Mutating a minibinder against ribonuclease VapC

The starting design was a 74-residue minibinder that laid its first helix across a largely helical face of ribonuclease VapC from Sphingomonadales. All structures and outcomes here were computed, and none was measured.

Target sequence: MTEPAFLLDTNILIYLIDGTSETLRARVEDREPGELITSTLCVAEAAFGLRDDPAAQARLDMLLDIVKPAPFTLEAARQFPGVPFRRGKLDRFIAAHVLALGLVLVTNNPGDFADVPNLRIENWTI

Starting binder: MSPYIRRIIRRLFYKSLYYRITMPAIAADPGDQAALKRAARNARRMARLRIKLPIAIANGGAEPADDVDDNQDN

Predicted complex (target, then binder):
């Protein structure tokens, strides 16, 4: 029974279904399957970006069978005031979700989250 | 279970998942040479791990001193 430790952001999910980053794949392969989750917000963002690509949607569904989406909860919503506001930015809610779960955010854009206090961030594409 | 055996099994799990996720896209575009190269590399790494696993079990889970990292080979 492996506890979650890392939350994969939207772009990481896309990189995994495309299979183009050897560095990311190697980092993922060093983790027990239960350590990796994502957010339903990341799934929503990916689903929107893939809305015209049913084959990629099917590949995402295969990945989500292993990288389980966690629902955005009331506890995540309560973390939102501690995240610096940026209008129209879904990453603000993703940061709140990661803080509520107490996990490490895995992203290829750590600069987008650098302003969030107490957020642990790793970039597995390098 | 030994950490070495667990690592081999875990890597086989993910490489098999990767194969399943990416093969439909490769079949749909067989001219994508970069994707073909990545798939061939994944297959070679899986084959090596499949050889290593029974040897590791026979050796009581001991990691060989000269073991090549399957994710960093050329």

Along that first helix, Arg10, Arg11 and Lys15 formed salt bridges with the target's Glu32, Asp30 and Glu29, respectively. Beside them, the binder's Phe13, Tyr14, Leu17, Tyr18 and Ile21 covered a more apolar surface that included target Ile17, Val28, Pro33, Leu63 and Ile66. The second helix reached the target between Gly19 and Arg25, and Asn71 in the binder's tail hydrogen-bonded to target Glu29. This design was the initial running best.

1. The first mutant was Y14N. The binder's Tyr14, on the first helix, had rested against target Val28, Glu29 and Pro33 and hydrogen-bonded to the backbone of Arg31. The mutant was predicted to associate far less readily than the running best. It could not be placed reliably on the target, probably because asparagine is too short and polar to cover the surface under the ring.

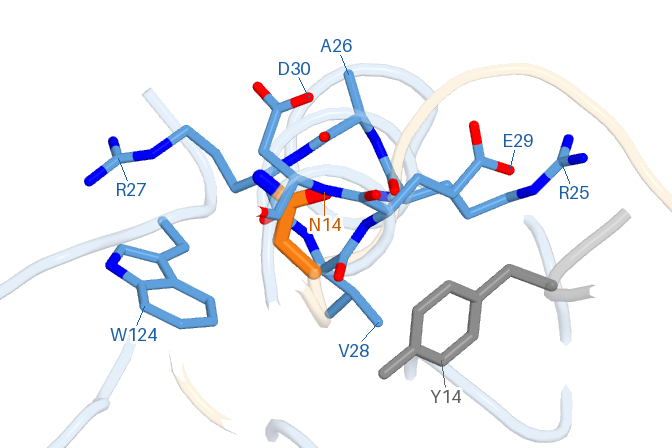
Y14N laid onto the earlier design's pose, with the old side chain gray, the new one orange and target residues, including Val28 and Glu29, blue. The close-ups each come from a single predicted structure, whose polar contacts are dashed; the description keeps to bonds found in a majority of the models.

2. Y14R+R38F replaced the same tyrosine along with Arg38 on the second helix, which had touched target Thr20 and hydrogen-bonded to the Gly19 backbone. Predicted binding worsened sharply. No dependable pose emerged. A charge may be unwelcome beside target Val28 and Pro33, and phenylalanine cannot make the backbone bond, but the two effects could not be separated.

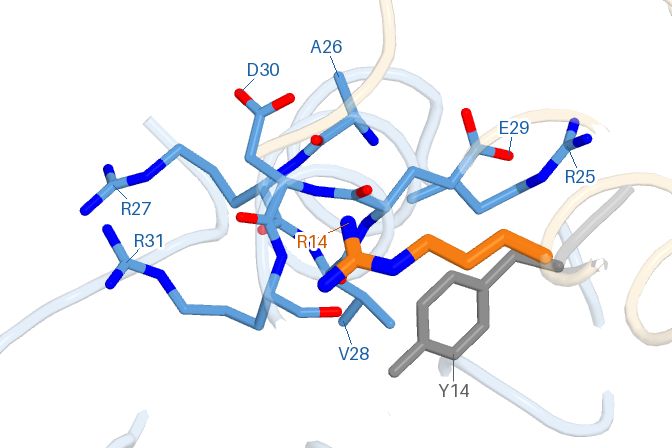
Y14R superimposed on the earlier pose, near target Val28, Glu29 and Arg31.

3. Y18F removed the hydroxyl from a first-helix tyrosine that had lain against target Gly19 and Arg25 and hydrogen-bonded to the Gly19 backbone. This greatly lowered the expected affinity. The binder's position became uncertain, suggesting that, with the starting residues around it, that hydrogen bond helped to fix the helix in place.

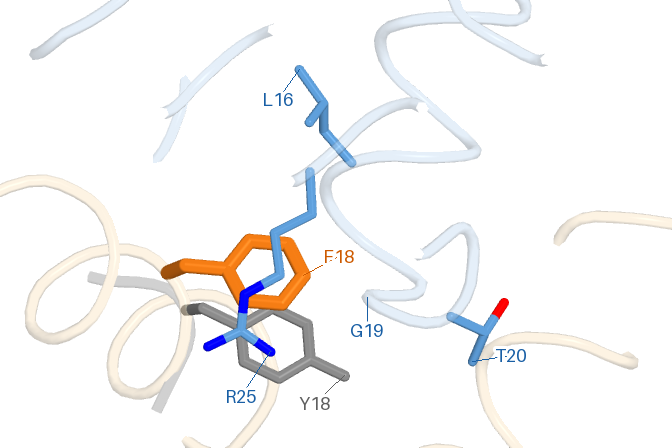
Y18F beside target Leu16, Gly19, Thr20 and Arg25.

4. Y14V put a small, branched hydrophobe in place of the ring that had spanned target Val28, Glu29 and Pro33. In the model, this mutant bound far less readily than the running best. It had no trustworthy pose. Apolar character alone was apparently insufficient, since valine lacks both the reach and the hydrogen-bond donor of tyrosine.

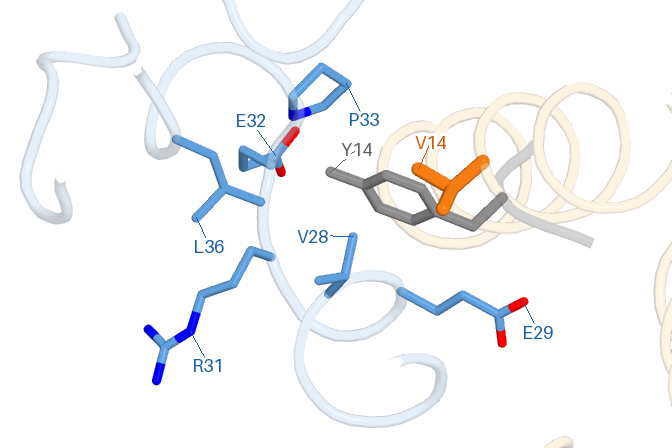
Y14V with target Val28, Glu29, Arg31 and Pro33.

5. Y14W exchanged that tyrosine, with its bond to the target's Arg31 backbone, for tryptophan. Computed binding improved greatly, and the mutant became the running best. The indole kept the old contacts, added a hydrogen bond to the target's Val28 backbone and reached Leu36 and Ile66. The larger ring probably filled the apolar hollow more completely while still offering a donor to the backbone.

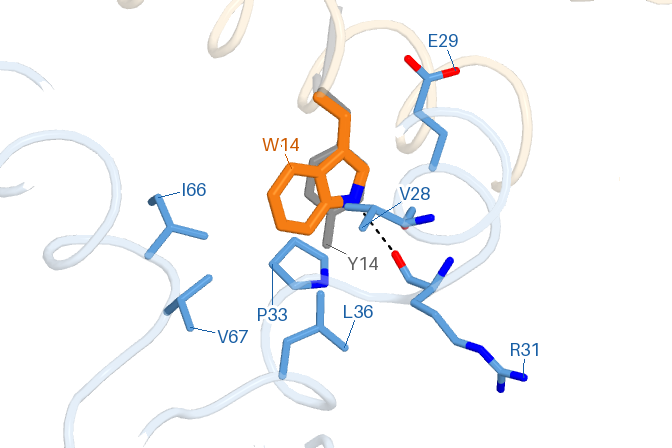
Y14W among target Val28, Arg31, Pro33, Leu36 and Ile66.

6. With Trp14 carried forward, R10M replaced a first-helix arginine that had run along target Asp30, Arg31 and Glu32 and formed a salt bridge with the last. This left predicted affinity about unchanged, and the mutation was not kept. Methionine still leaned on Glu32, while small contacts shifted elsewhere. The salt bridge may have been worth little, as is common for ion pairs exposed to water.

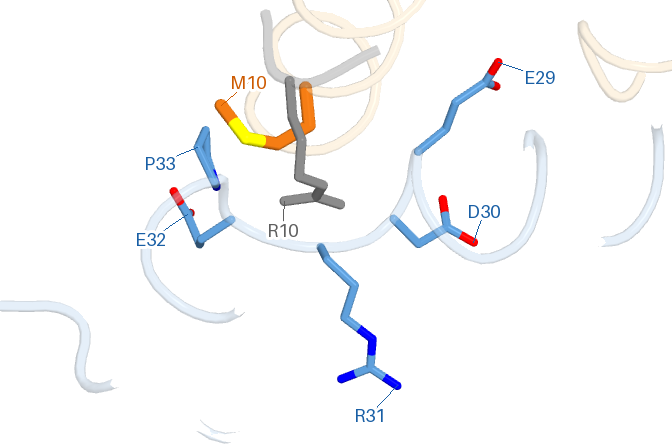
R10M alongside target residues Glu29 through Pro33.

7. T22I+R45N altered both binder helices. Thr22 had only grazed target Ile17 and Asp18, whereas Arg45 had paired with target Glu22. The mutant was predicted to associate less readily than the running best. Ile22 merely brushed target Asp18, Asn45 found no lasting partner, and binder Ile21 lost target Leu63. Giving up a salt bridge for little new packing was a plausible cause, though neither mutation was tried alone.

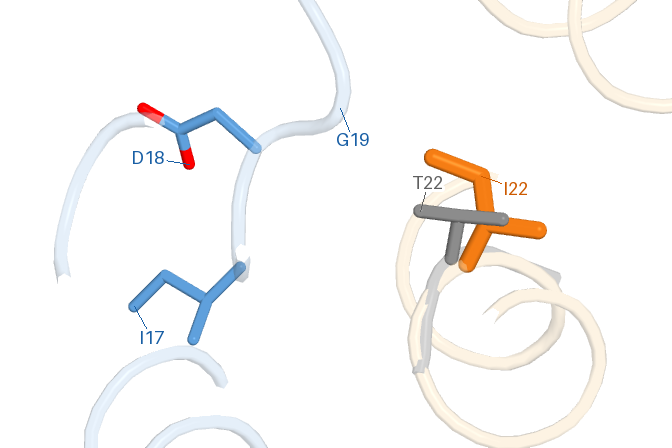
T22I near target Ile17, Asp18 and Gly19.

8. W14Q removed the indole that had bonded to the backbone of target Val28 and Arg31 and extended to Leu36 and Ile66. Modelled binding was much worse. No convincing complex formed. Glutamine can donate hydrogen bonds too, so the broad aromatic surface was probably what went missing.

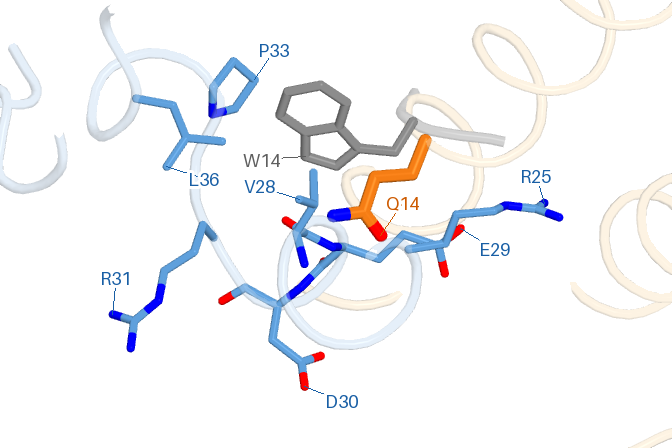
W14Q overlaid on the earlier pose, with target Val28, Arg31, Pro33 and Leu36.

9. I21M+N71D changed the first-helix isoleucine that had contacted target Ile17, Arg59, Met62 and Leu63, and the tail asparagine bonded to target Glu29. Expected affinity stayed about the same, and neither mutation was retained. Met21 held those partners except Leu63, while Asp71 brought a like charge near target Glu29. The binder's Arg11 switched its salt bridge from target Asp30 to Glu29, perhaps easing the repulsion.

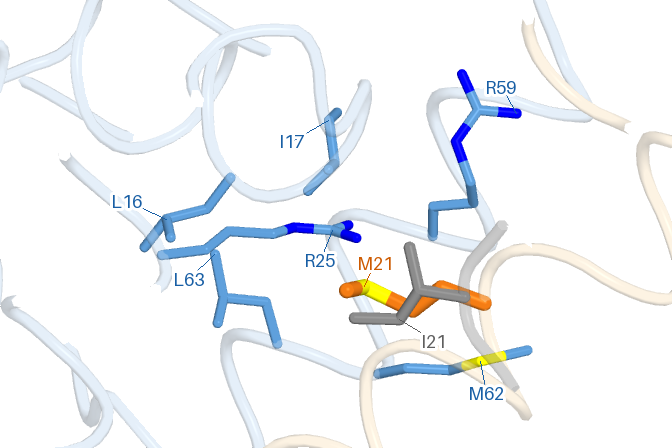
I21M facing target Ile17, Arg59, Met62 and Leu63.

10. R38Y+N71F put aromatic rings where the binder's Arg38 had touched target Thr20 and its Asn71 had bonded to target Glu29. This mutant was computed to associate far less readily than the running best. Tyr38 lay against target Arg25 and hydrogen-bonded to it, binder Asn42 lost its own bond to that arginine, and Phe71 made no persistent contact. The disturbed polar contacts may have contributed, but did not clearly explain so large a drop.

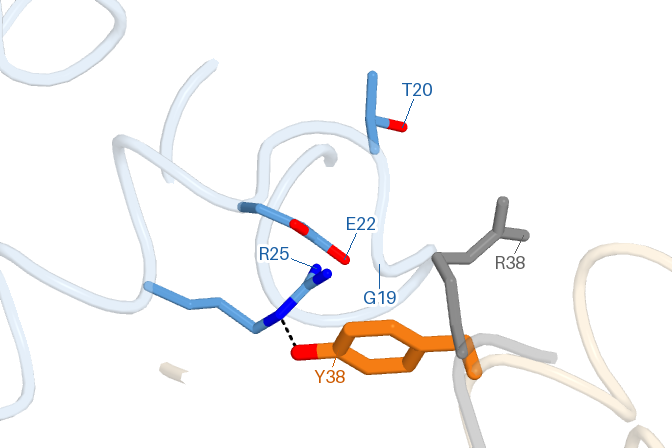
R38Y next to target Gly19, Thr20, Glu22 and Arg25.

11. R11F+W14M replaced the first-helix arginine that had touched target Glu29 and paired with Asp30, together with the tryptophan seated among target Val28, Pro33 and Leu36. Predicted binding deteriorated severely. The binder could not be positioned with any certainty. That fitted the other losses of an aromatic ring at position 14, although removing the salt bridge may have added to the damage.

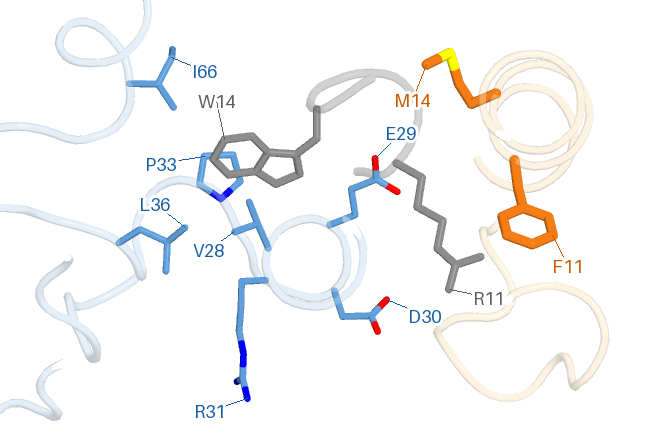
R11F+W14M laid onto the earlier pose, near target Glu29, Asp30, Pro33 and Ile66.

12. R41K was a conservative exchange on the second helix, where Arg41 had formed a salt bridge with target Glu22. It left modelled affinity essentially where it was, and arginine stayed. Lysine made the same bridge, suggesting that either positive side chain could serve.

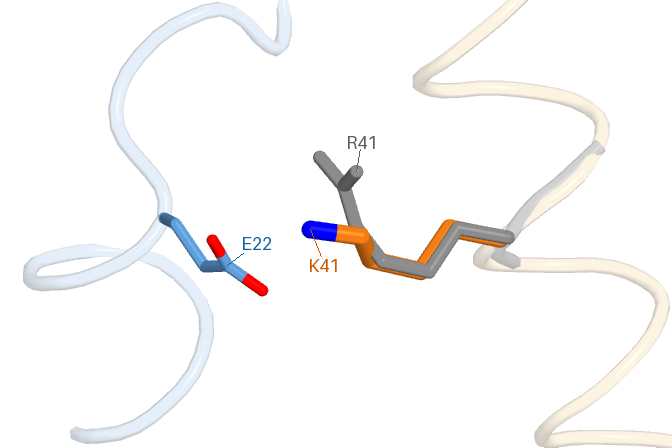
R41K opposite target Glu22.

13. Y18F+N42L changed two binder residues that met target Arg25, Tyr18 by packing and Asn42, on the second helix, by a hydrogen bond. The mutant was predicted to associate more readily than the running best and took its place. Phe18 now reached target Leu16 and Val28 as well as Arg25, while Leu42 only skimmed Arg25. The binder's Pro24 and Ala25 also settled against target Arg59. Y18F alone had been very costly in the starting design, but in the Trp14 background Tyr18 had no bond to target Gly19, so its hydroxyl may have become dispensable. How much Leu42 contributed remained unresolved.

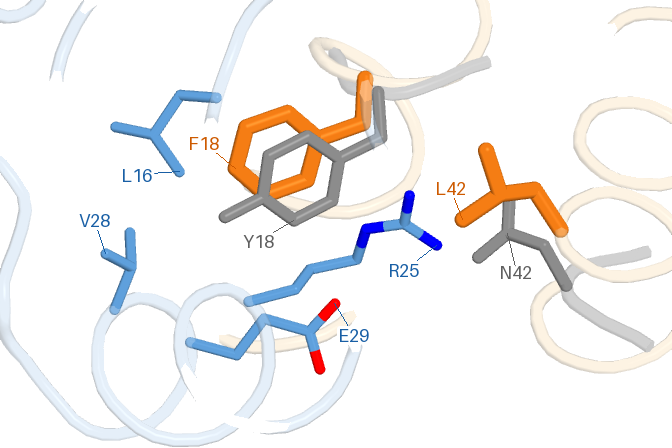
Y18F+N42L with target Leu16, Arg25, Val28 and Glu29.

14. On the binder now carrying Trp14, Phe18 and Leu42, L42A+N71R altered two glancing contacts, those of Leu42 with target Arg25 and of Asn71 with target Ala26 and Glu29. Computed binding worsened. Neither new residue held on to the target. Binder Arg6 also lost a salt bridge to target Glu32, and binder Pro24 left target Arg59 and Met62, so a small shift of the whole binder may have been responsible.

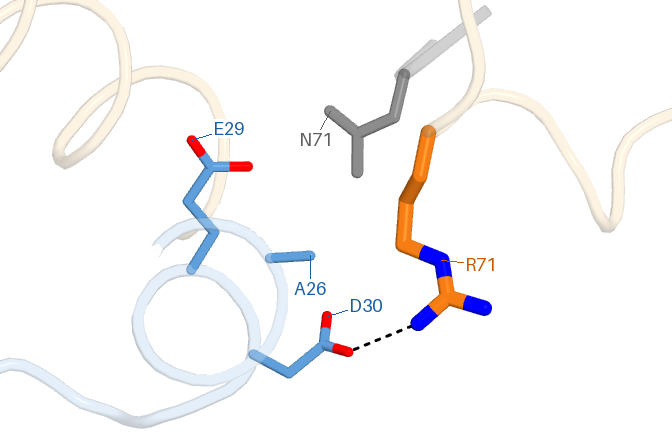
N71R near target Ala26, Glu29 and Asp30.

15. I21M, this time alone, replaced the isoleucine lying against target Ile17, Arg59, Met62 and Leu63. Predicted affinity hardly moved, and Ile21 remained. Methionine touched the same residues, with minor gains and losses nearby, so this patch seemed to accept either a branched or a flexible hydrophobe.

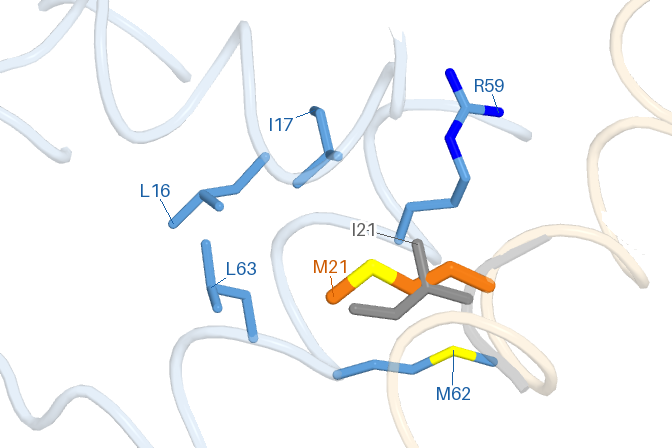
I21M amid target Leu16, Ile17, Arg59, Met62 and Leu63.

16. F18D substituted a short acid for the ring that had covered target Leu16, Arg25 and Val28. The mutant was expected to bind less readily than the running best. Asp18 formed a salt bridge with target Arg25 but gave up the packing, and the ion pair apparently did not repay the lost apolar contact.

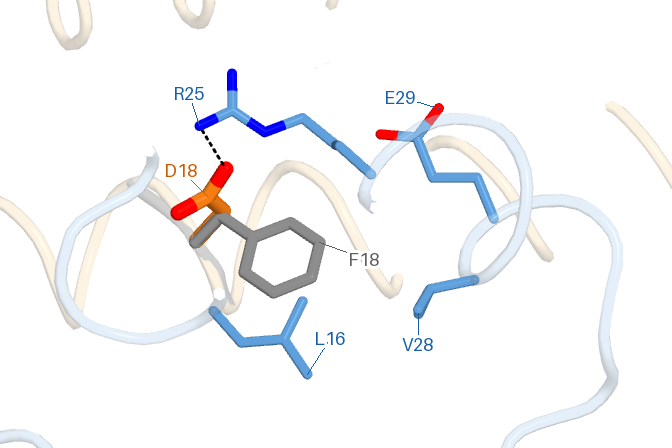
F18D beside target Leu16, Arg25 and Val28.

17. M23R+D67E changed a first-helix residue and a tail residue, neither of which had been in sustained contact with the target. Modelled binding held steady, and the pair was not carried forward. Binder Asn71 regained its bond to target Glu29, but the new side chains stayed off the interface, which probably explained the indifference.

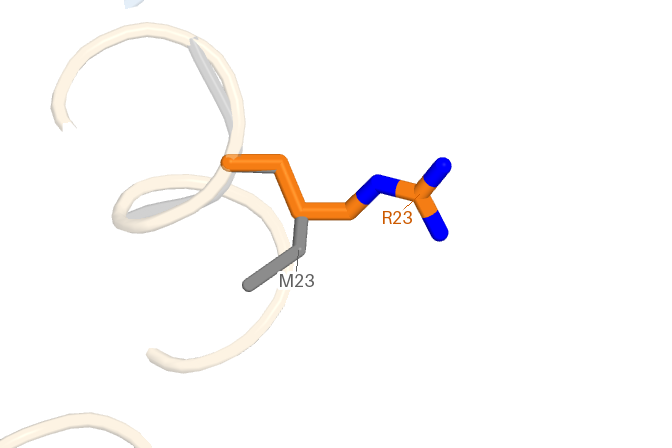
M23R, with no target residue near enough to be drawn.

18. Q72D added a negative charge to the tail, where Gln72 had no regular partner on the target. Computed affinity was about unchanged, and the running best stood. Asp72 was equally unengaged. Binder Asn71 gained a bond to target Glu29 and binder Arg6 lost its bridge to target Glu32, changes that were presumably minor or offsetting.

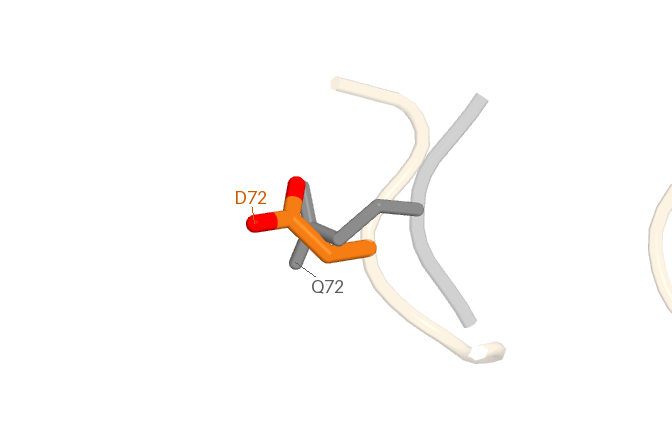
Q72D, with no target residue within drawing distance.

19. A25I enlarged a first-helix alanine that had rested on target Arg59. The mutant was predicted to associate more readily than the running best and replaced it. Ile25 lay on the same arginine, perhaps covering more of its aliphatic stem. Binder Arg38 also gained a bond to the target's Gly19 backbone and contact with Arg25, while binder Ile21 and Pro24 lost some packing, so the benefit may not have been purely local.

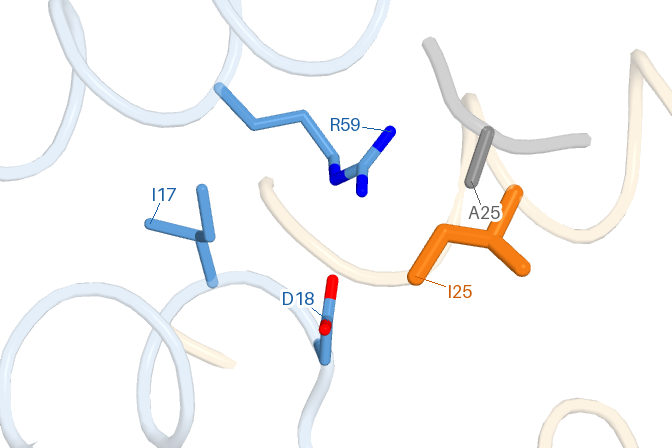
A25I with target Ile17, Asp18 and Arg59.

The best design overall carried Y14W+Y18F+A25I+N42L. It was predicted to bind far better than the start, with a confidently modelled interface.

Final binder: MSPYIRRIIRRLFWKSLFYRITMPIIAADPGDQAALKRAARLARRMARLRIKLPIAIANGGAEPADDVDDNQDN

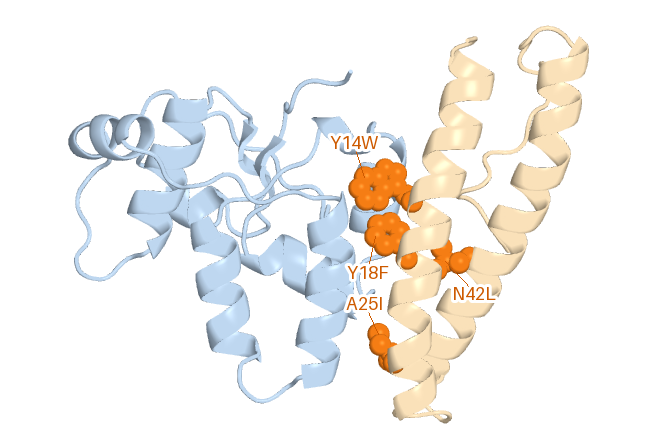
The whole final complex, with the target pale blue, the binder pale orange and the side chains that differ from the start as orange spheres.

Against this target, the predictions favored a helix with an aromatic anchor at binder position 14. Tryptophan served best, packing among target Val28, Pro33, Leu36 and Ile66 while hydrogen-bonding to the backbone. With Trp14 and Leu42 present, position 18 suited phenylalanine against target Leu16, Arg25 and Val28. The binder's Phe13 and Leu17, never varied, continued this apolar stripe. Position 21 took isoleucine or methionine, and position 25 did better with isoleucine than alanine against target Arg59.

Around that core, the favored design set positive side chains at binder positions 10, 11 and 15 against target Glu32, Asp30 and Glu29, and at 41 and 45 against Glu22. This rim had some latitude, tolerating methionine at 10 and lysine at 41, while the mutations at noncontacting positions 23, 67 and 72 brought no benefit. The predictions argued most consistently against a nonaromatic residue at 14. They also disfavored an acid at 18, and removing the Tyr18 hydroxyl while it still bonded to the target. Aromatics at 38 and 71, loss of Arg45, and Ala42 with Arg71 fared poorly as well, though each of those warnings rested on double mutants alone.